# Editing a minibinder against a RES domain-containing protein

The target was a RES domain-containing protein from Eubacteriales.

Target sequence: MIGTNEAYLYHGSPVKTQVLKPNQAVDTAFKEGCQLAVYATSNKNMAICFALGCIPDDENYERTMMPEYGDKMVFKNCHPNYGGKGYLYCLDKNKFVHAMGSQWVCYEEVIPEEVIEINVDDYLDLCIIERE

Starting binder sequence: MEVEKVEEKKEKRKVFFRLKVPENLAGLSASAFGQSFLYETKSGKRAKLTVNPIQRDDGIYAYAKIAFEETDVSDEEVNEVLQQFIDYLLGR

The predicted pose of the binder on its target:
Amino acid sequence: MIGTNEAYLYHGSPVKTQVLKPNQAVDTAFKEGCQLAVYATSNKNMAICFALGCIPDDENYERTMMPEYGDKMVFKNCHPNYGGKGYLYCLDKNKFVHAMGSQWVCYEEVIPEEVIEINVDDYLDLCIIERE
Amino acid sequence: MEVEKVEEKKEKRKVFFRLKVPENLAGLSASAFGQSFLYETKSGKRAKLTVNPIQRDDGIYAYAKIAFEETDVSDEEVNEVLQQFIDYLLGR
């Protein structure tokens, strides 16, 4: 059974908006990761992880997902926005072009089909907190 | 746009900023979460800017880290990178 709605792709963000706008990179050496696009994923848990936010604890902070941890976000010297809200944007898959793996792109503004507000504290089991 | 410098280390120049992002940029901020940008100064120095926006009760804030590959980076060169990012946010 697919654990996601097949009609949807997901974008997670700590920021509330009515429309997602294409994200523009400038002066970049890596063309594939720097497209002017709205990025979406077929992996709902990955999108939720991005909705939890990242508050730096010091200059060595890093937030990353690693395959060996499954669908979890590793917070090194940073933490999710405890007590806060995040937003899971459900997007029409028909507006997107598949890029790589679970990653999809749309080169235009995207109005979400649905926006799900989440409480960060309800998803802390998706977080791995590391200190140096 | 309000900008506040929150921390600096000099060994490999790293500078941390917190920016208050205008509300009309919420759609761009929501899309840009967790992204990195590569910038170059006039002197040819290279920096990676990583941005993490956060929605708060009083607006959208972005936590930006600017990390240079070089160690002898001036305040002017840091400002060049920050200005390139601000220009990107403002569509300039």

Every structure and effect described here was computed by a predictive model, and none was measured.

## Strand 1, helix 1 and strand 3

The first mutant carried E7D in binder strand 1, where E7 lay close to another negative charge, target E59. Predicted binding was unchanged. The shorter aspartate made no stable target contact, so simply drawing the charge back seemed to offer little. The starting binder remained the best design so far.

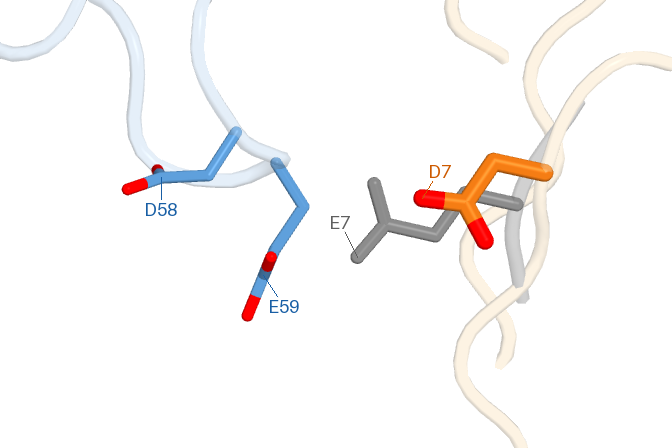
E7D beside target D58 and E59, with the old side chain gray, the new one orange and target residues blue. Throughout, dashed lines are the polar contacts of just the one model drawn; a bond that most other predictions lack is treated as absent in the text.

G27S added a side chain in helix 1, where the glycine backbone hydrogen-bonded to target T17 and the K21 backbone. The takeaway was that modelled binding held steady. Serine bonded to target T17 and the V19 backbone and rested against V19 and K21, apparently an even exchange.

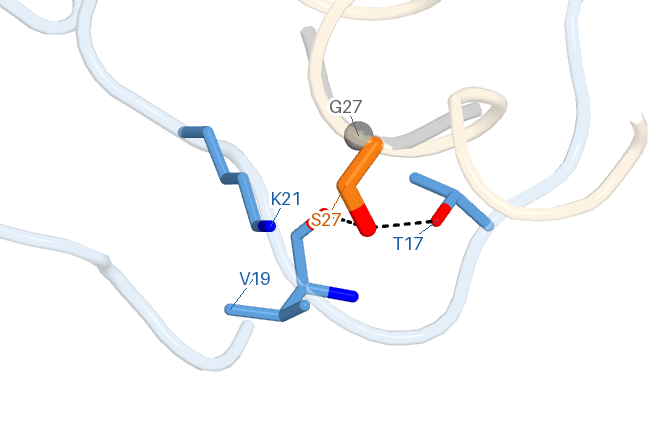
G27S with target T17, V19 and K21.

Q35I+F37V altered strand 3, where Q35 grazed target N23 and Y39 and F37 lay against target A25. With both edits, the binder was expected to bind about equally well. I35 settled against target N23, while V37 only brushed target Q24 and V26. A small gain may have offset a small loss.

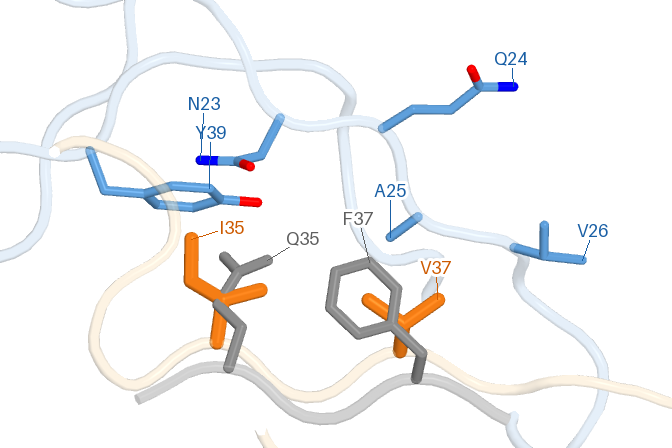
Q35I+F37V with target N23, Q24, A25, V26 and Y39.

K9H replaced a strand 1 lysine that leaned on target E59. The model expected binding to hold. Histidine kept that contact and added a hydrogen bond to E59, but packing elsewhere on target P14, Q24 and V26 was lost, perhaps cancelling any benefit.

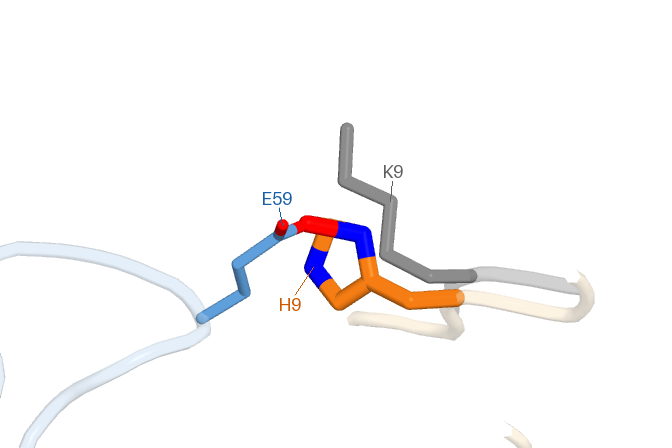
K9H with target E59.

## Strand 4 and the surrounding contacts

P53Q+Q84D changed a strand 4 proline resting on target V15 and a helix 2 glutamine with no consistent target contact. The pair disfavored binding in the prediction. The model could not place this mutant reliably, leaving its contacts unknown. Losing proline's rigid, nonpolar ring was a plausible cause, although neither edit was tried alone.

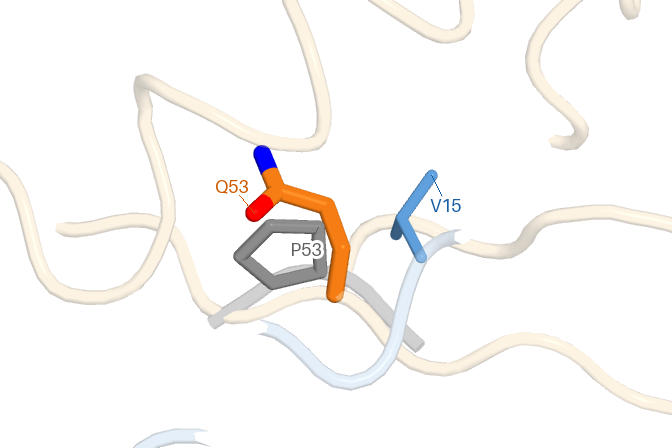
P53Q with target V15.

In A26S+I54Y, the helix 1 alanine had skimmed target V15, K16 and T17, and the strand 4 isoleucine had packed against target P14 and I55. Predicted binding was reduced, and no dependable bound structure emerged. Tyrosine may have been too bulky, but the serine could also have contributed.

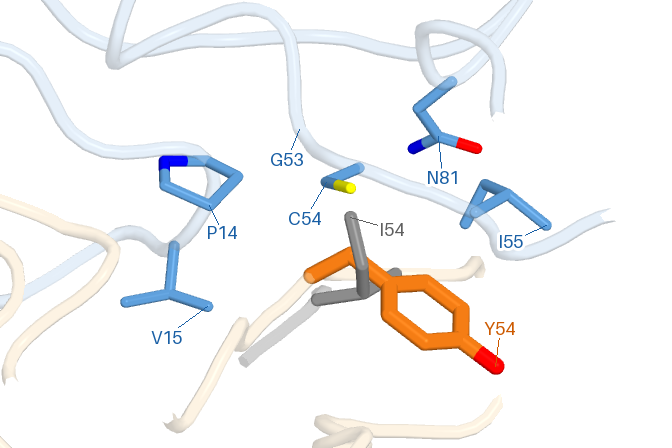
I54Y with target P14, V15, G53, C54, I55 and N81.

G27K returned to the helix 1 glycine whose backbone bonded to target T17 and K21. Here, modelled binding deteriorated, and the binder's placement became uncertain. Since serine had been tolerated, glycine itself was not essential. Lysine's length, or its positive charge near target K21, was the likelier problem.

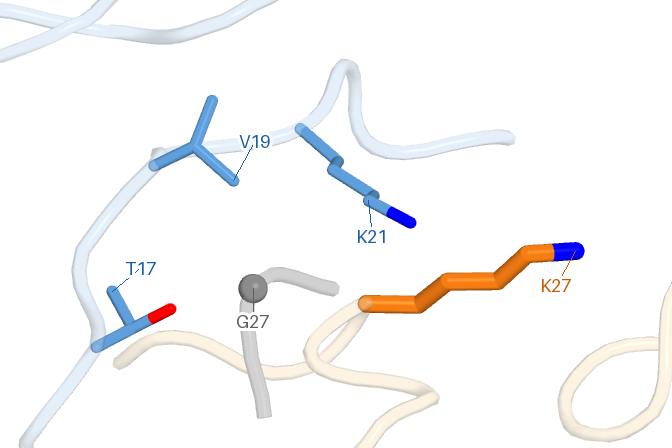
G27K laid onto the earlier design's pose, with target T17, V19 and K21.

Q55I replaced a strand 4 glutamine that hydrogen-bonded to the backbone of target K16. With this edit, the binder was predicted to bind worse. The complex could not be modelled with confidence, but an isoleucine side chain cannot form hydrogen bonds, which suggested that the polar link mattered.

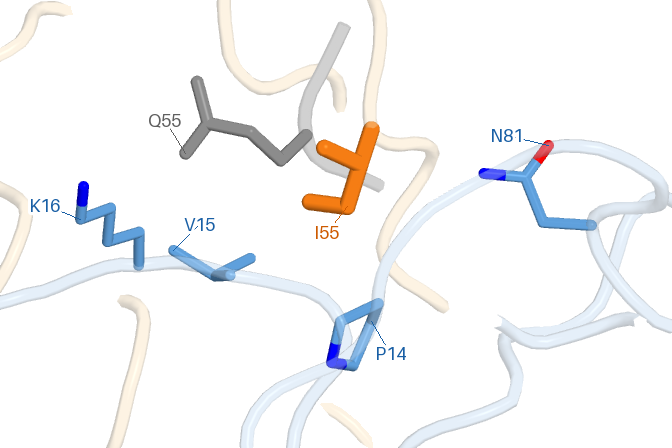
Q55I laid onto the earlier design's pose, with target P14, V15, K16 and N81.

F37L exchanged the strand 3 ring lying on target A25 for a smaller hydrophobic group. The model expected binding to hold. Leucine only grazed target Q24 and V26, while neighboring binder residues gained contacts, including a backbone hydrogen bond from S36 to target V26. Binder F33 lost much of its packing, possibly balancing those gains.

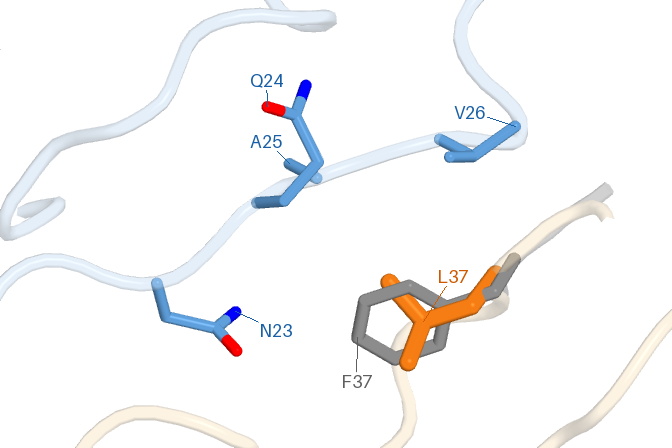
F37L with target N23, Q24, A25 and V26.

N52I+Y88I involved two separate sites. In strand 4, N52 touched target C54 and hydrogen-bonded to target Y61; in helix 2, Y88 lay against target Q24 and bonded to its backbone. Together the edits disfavored predicted binding and gave no trustworthy arrangement. Losing the polar groups was a possible cause, though the two effects could not be separated. The starting binder was still the best design so far.

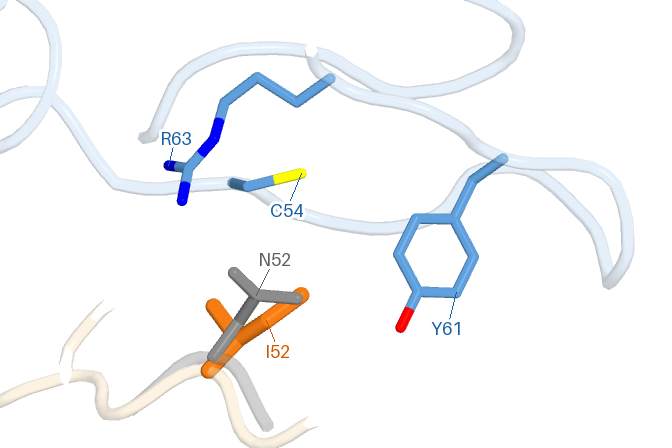
N52I with target C54, Y61 and R63.

## Facing target E59 through R63

E7S put a small, neutral side chain in place of the strand 1 glutamate near target E59. Predicted binding improved. Serine hydrogen-bonded to E59, and farther away binder S36 gained a backbone bond to target V26. Because aspartate had made no difference, the likely lesson was that a like charge needed replacing with a compatible partner, and that shortening it was not enough. E7S was carried forward.

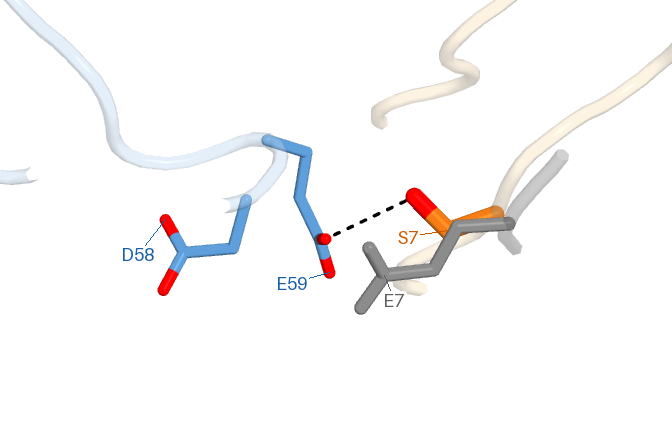
E7S with target D58 and E59.

F33N+N52D was built on that design. F33, in a binder loop, had packed against target P14, F50, G53 and R63, while N52 touched target C54 and bonded to target Y61. The takeaway was a large improvement in predicted binding, and both edits joined the best design so far.

N33 hydrogen-bonded to the backbones of target G12 and F50 and to target R63, and lay against target S13. D52 kept the asparagine's contacts and added a salt bridge to target R63. A site lined with backbone groups and an arginine probably suited polar partners better than a phenyl ring, but the credit belonged to the pair.

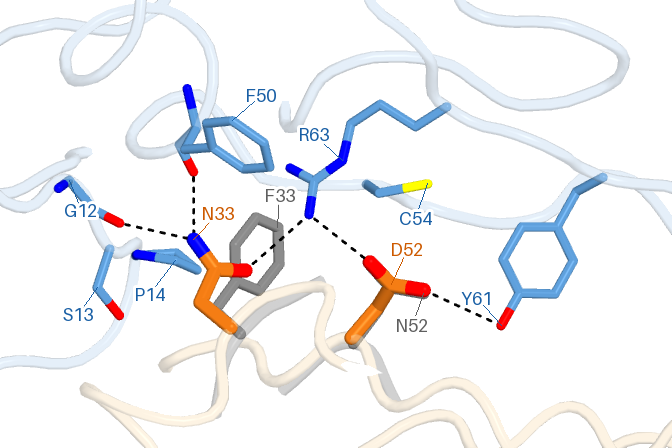
F33N+N52D with target G12, S13, P14, F50, C54, Y61 and R63.

F16L changed a strand 2 residue that now rested on target P56, D58 and E59. With leucine, the binder was expected to bind better. L16 touched the same residues, and binder D52 gained packing against target Y61. The smaller side chain may have let the surfaces settle together, although the contacts explained little of the gain. F16L was kept as well.

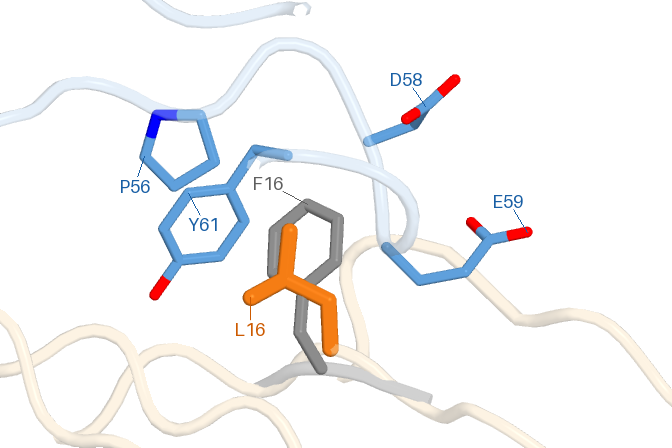
F16L with target P56, D58, E59 and Y61.

## Across the binder's strands and helix 2

I54L moved the branch point of the strand 4 side chain that met target P14, I55 and N81. The model expected binding to hold level with the best design so far. Leucine retained target I55 and N81, while binder P53 took up the contact with target P14, which probably compensated.

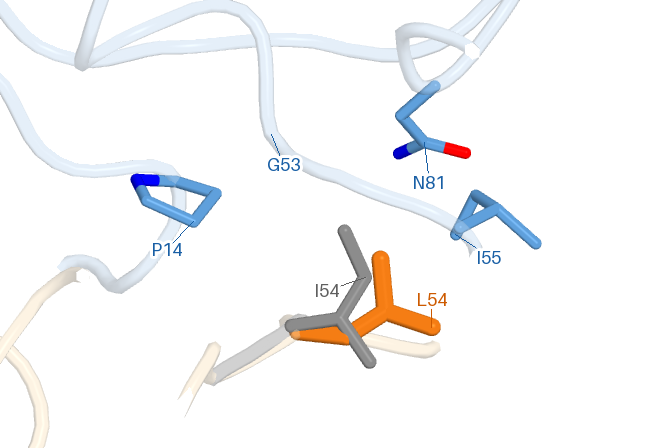
I54L with target P14, G53, I55 and N81.

L38I made the reverse swap in strand 3, where leucine sat against target V26. Its predicted influence on binding was neutral. Isoleucine met the same valine, suggesting that this hydrophobic contact accepted either shape.

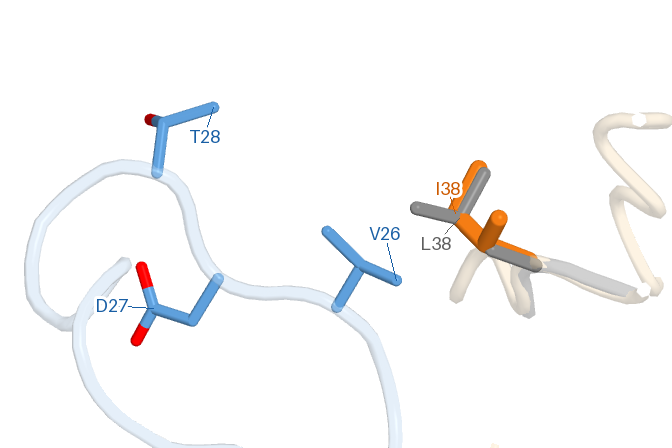
L38I with target V26, D27 and T28.

Q35W+K65I altered strands 3 and 5. Q35 had rested on target A25, while K65 lay along target Y61, bonded to its backbone and formed a salt bridge with target E62. Predicted binding was reduced.

Tryptophan spread over target A25, V26, D27, G33 and Y39. I65 touched target E59 and Y61 but lacked lysine's polar links, and binder D52 lost its packing on target Y61. The broader contact may have failed to repay those losses, or the tryptophan may itself have fitted poorly.

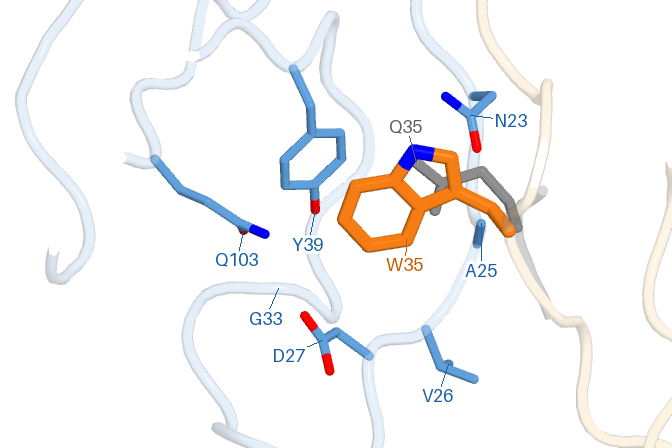
Q35W with target N23, A25, V26, D27, G33, Y39 and Q103.

V15K placed a positive charge in strand 2, where valine had only glancing contact with target E59. Modelled binding held steady. Lysine also merely brushed E59 and formed no salt bridge, so a nearby opposite charge was apparently not enough without suitable geometry.

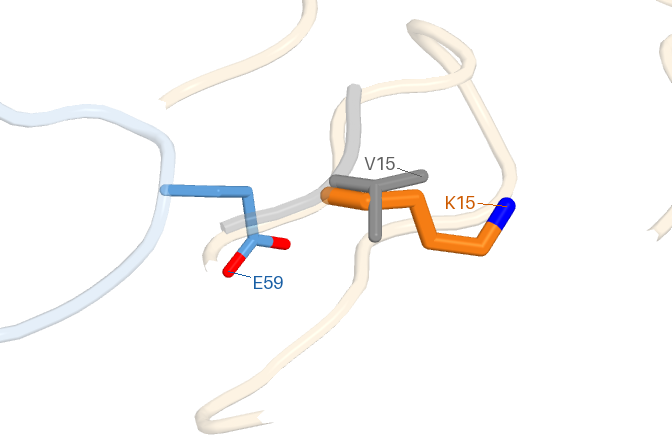
V15K with target E59.

Y88K replaced the helix 2 tyrosine that bonded to the backbone of target Q24. The mutant was predicted to bind about equally well. Lysine scarcely reached Q24, while at target N23 binder Q35 gained a hydrogen bond and binder A32 lost its packing. The tyrosine's bond seemed dispensable in this design.

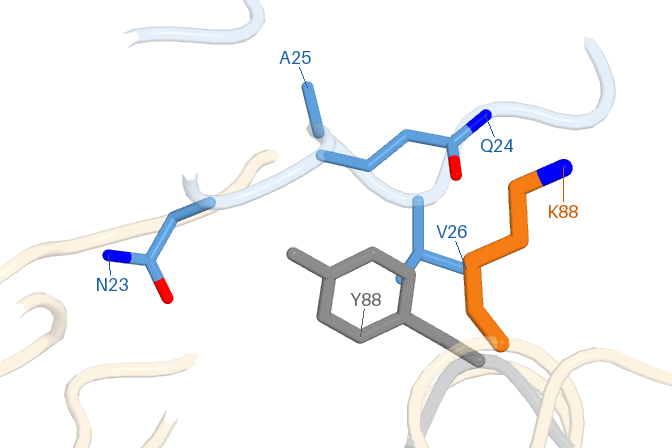
Y88K with target N23, Q24, A25 and V26.

D52Q put a neutral amide in place of the strand 4 aspartate, which touched target C54 and Y61, bonded to Y61 and paired with the charge of target R63. The model expected binding to hold. Glutamine kept the C54 and Y61 contacts and hydrogen-bonded to R63, while binder N33 lost its own bond to that arginine. Hydrogen bonding at position 52 therefore appeared sufficient without a negative charge.

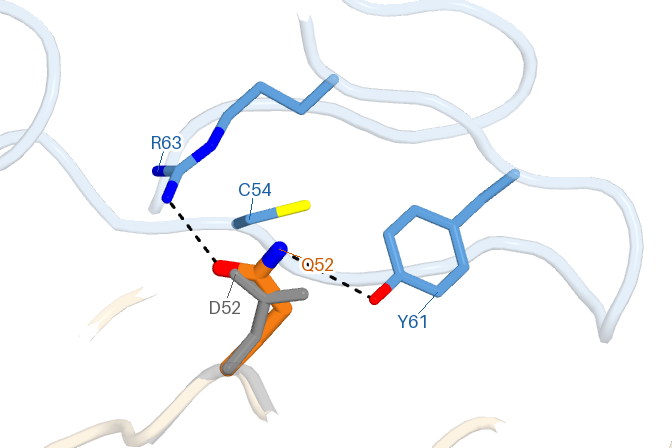
D52Q with target C54, Y61 and R63.

## The whole interface

The best design overall carried E7S+F16L+F33N+N52D, and its predicted binding was far better than that of the starting binder.

Final binder sequence: MEVEKVSEKKEKRKVLFRLKVPENLAGLSASANGQSFLYETKSGKRAKLTVDPIQRDDGIYAYAKIAFEETDVSDEEVNEVLQQFIDYLLGR

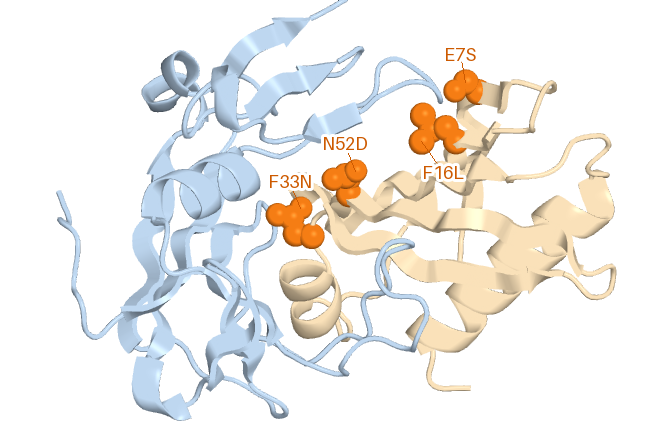
The final complex, with the target pale blue, the binder pale orange and side chains that differ from the start as orange spheres.

The predictions most favored polar side chains at binder positions 33 and 52, around target R63. Asparagine at 33 reached the backbones of target G12 and F50, and alongside it either aspartate or glutamine at 52 linked target Y61 and R63. Along the target loop from P56 to E59, they favored a small, neutral hydrogen-bond donor at binder position 7 and leucine over phenylalanine at 16.

The rest of the modelled interface relied on helix 1, where G27, A30 and S31 hydrogen-bonded to the target stretch from H11 to N23, and on modest nonpolar side chains. Glycine or serine suited binder position 27, leucine or isoleucine served at 38 and 54, and P53 covered target V15. The predictions supported keeping binder Q55 for its bond to the target backbone and, less certainly, P53 and K65, which were changed only in paired edits. Binder positions 9, 15, 37 and 88 tolerated the single edits tried.

The changes to avoid, by these predictions, were lysine at 27 and isoleucine at 55. Paired edits also cast suspicion on large rings at 35 and 54 and on nonpolar replacements at 52 and 65. Overall, the model favored compact side chains that matched the target's hydrogen-bonding groups over added bulk.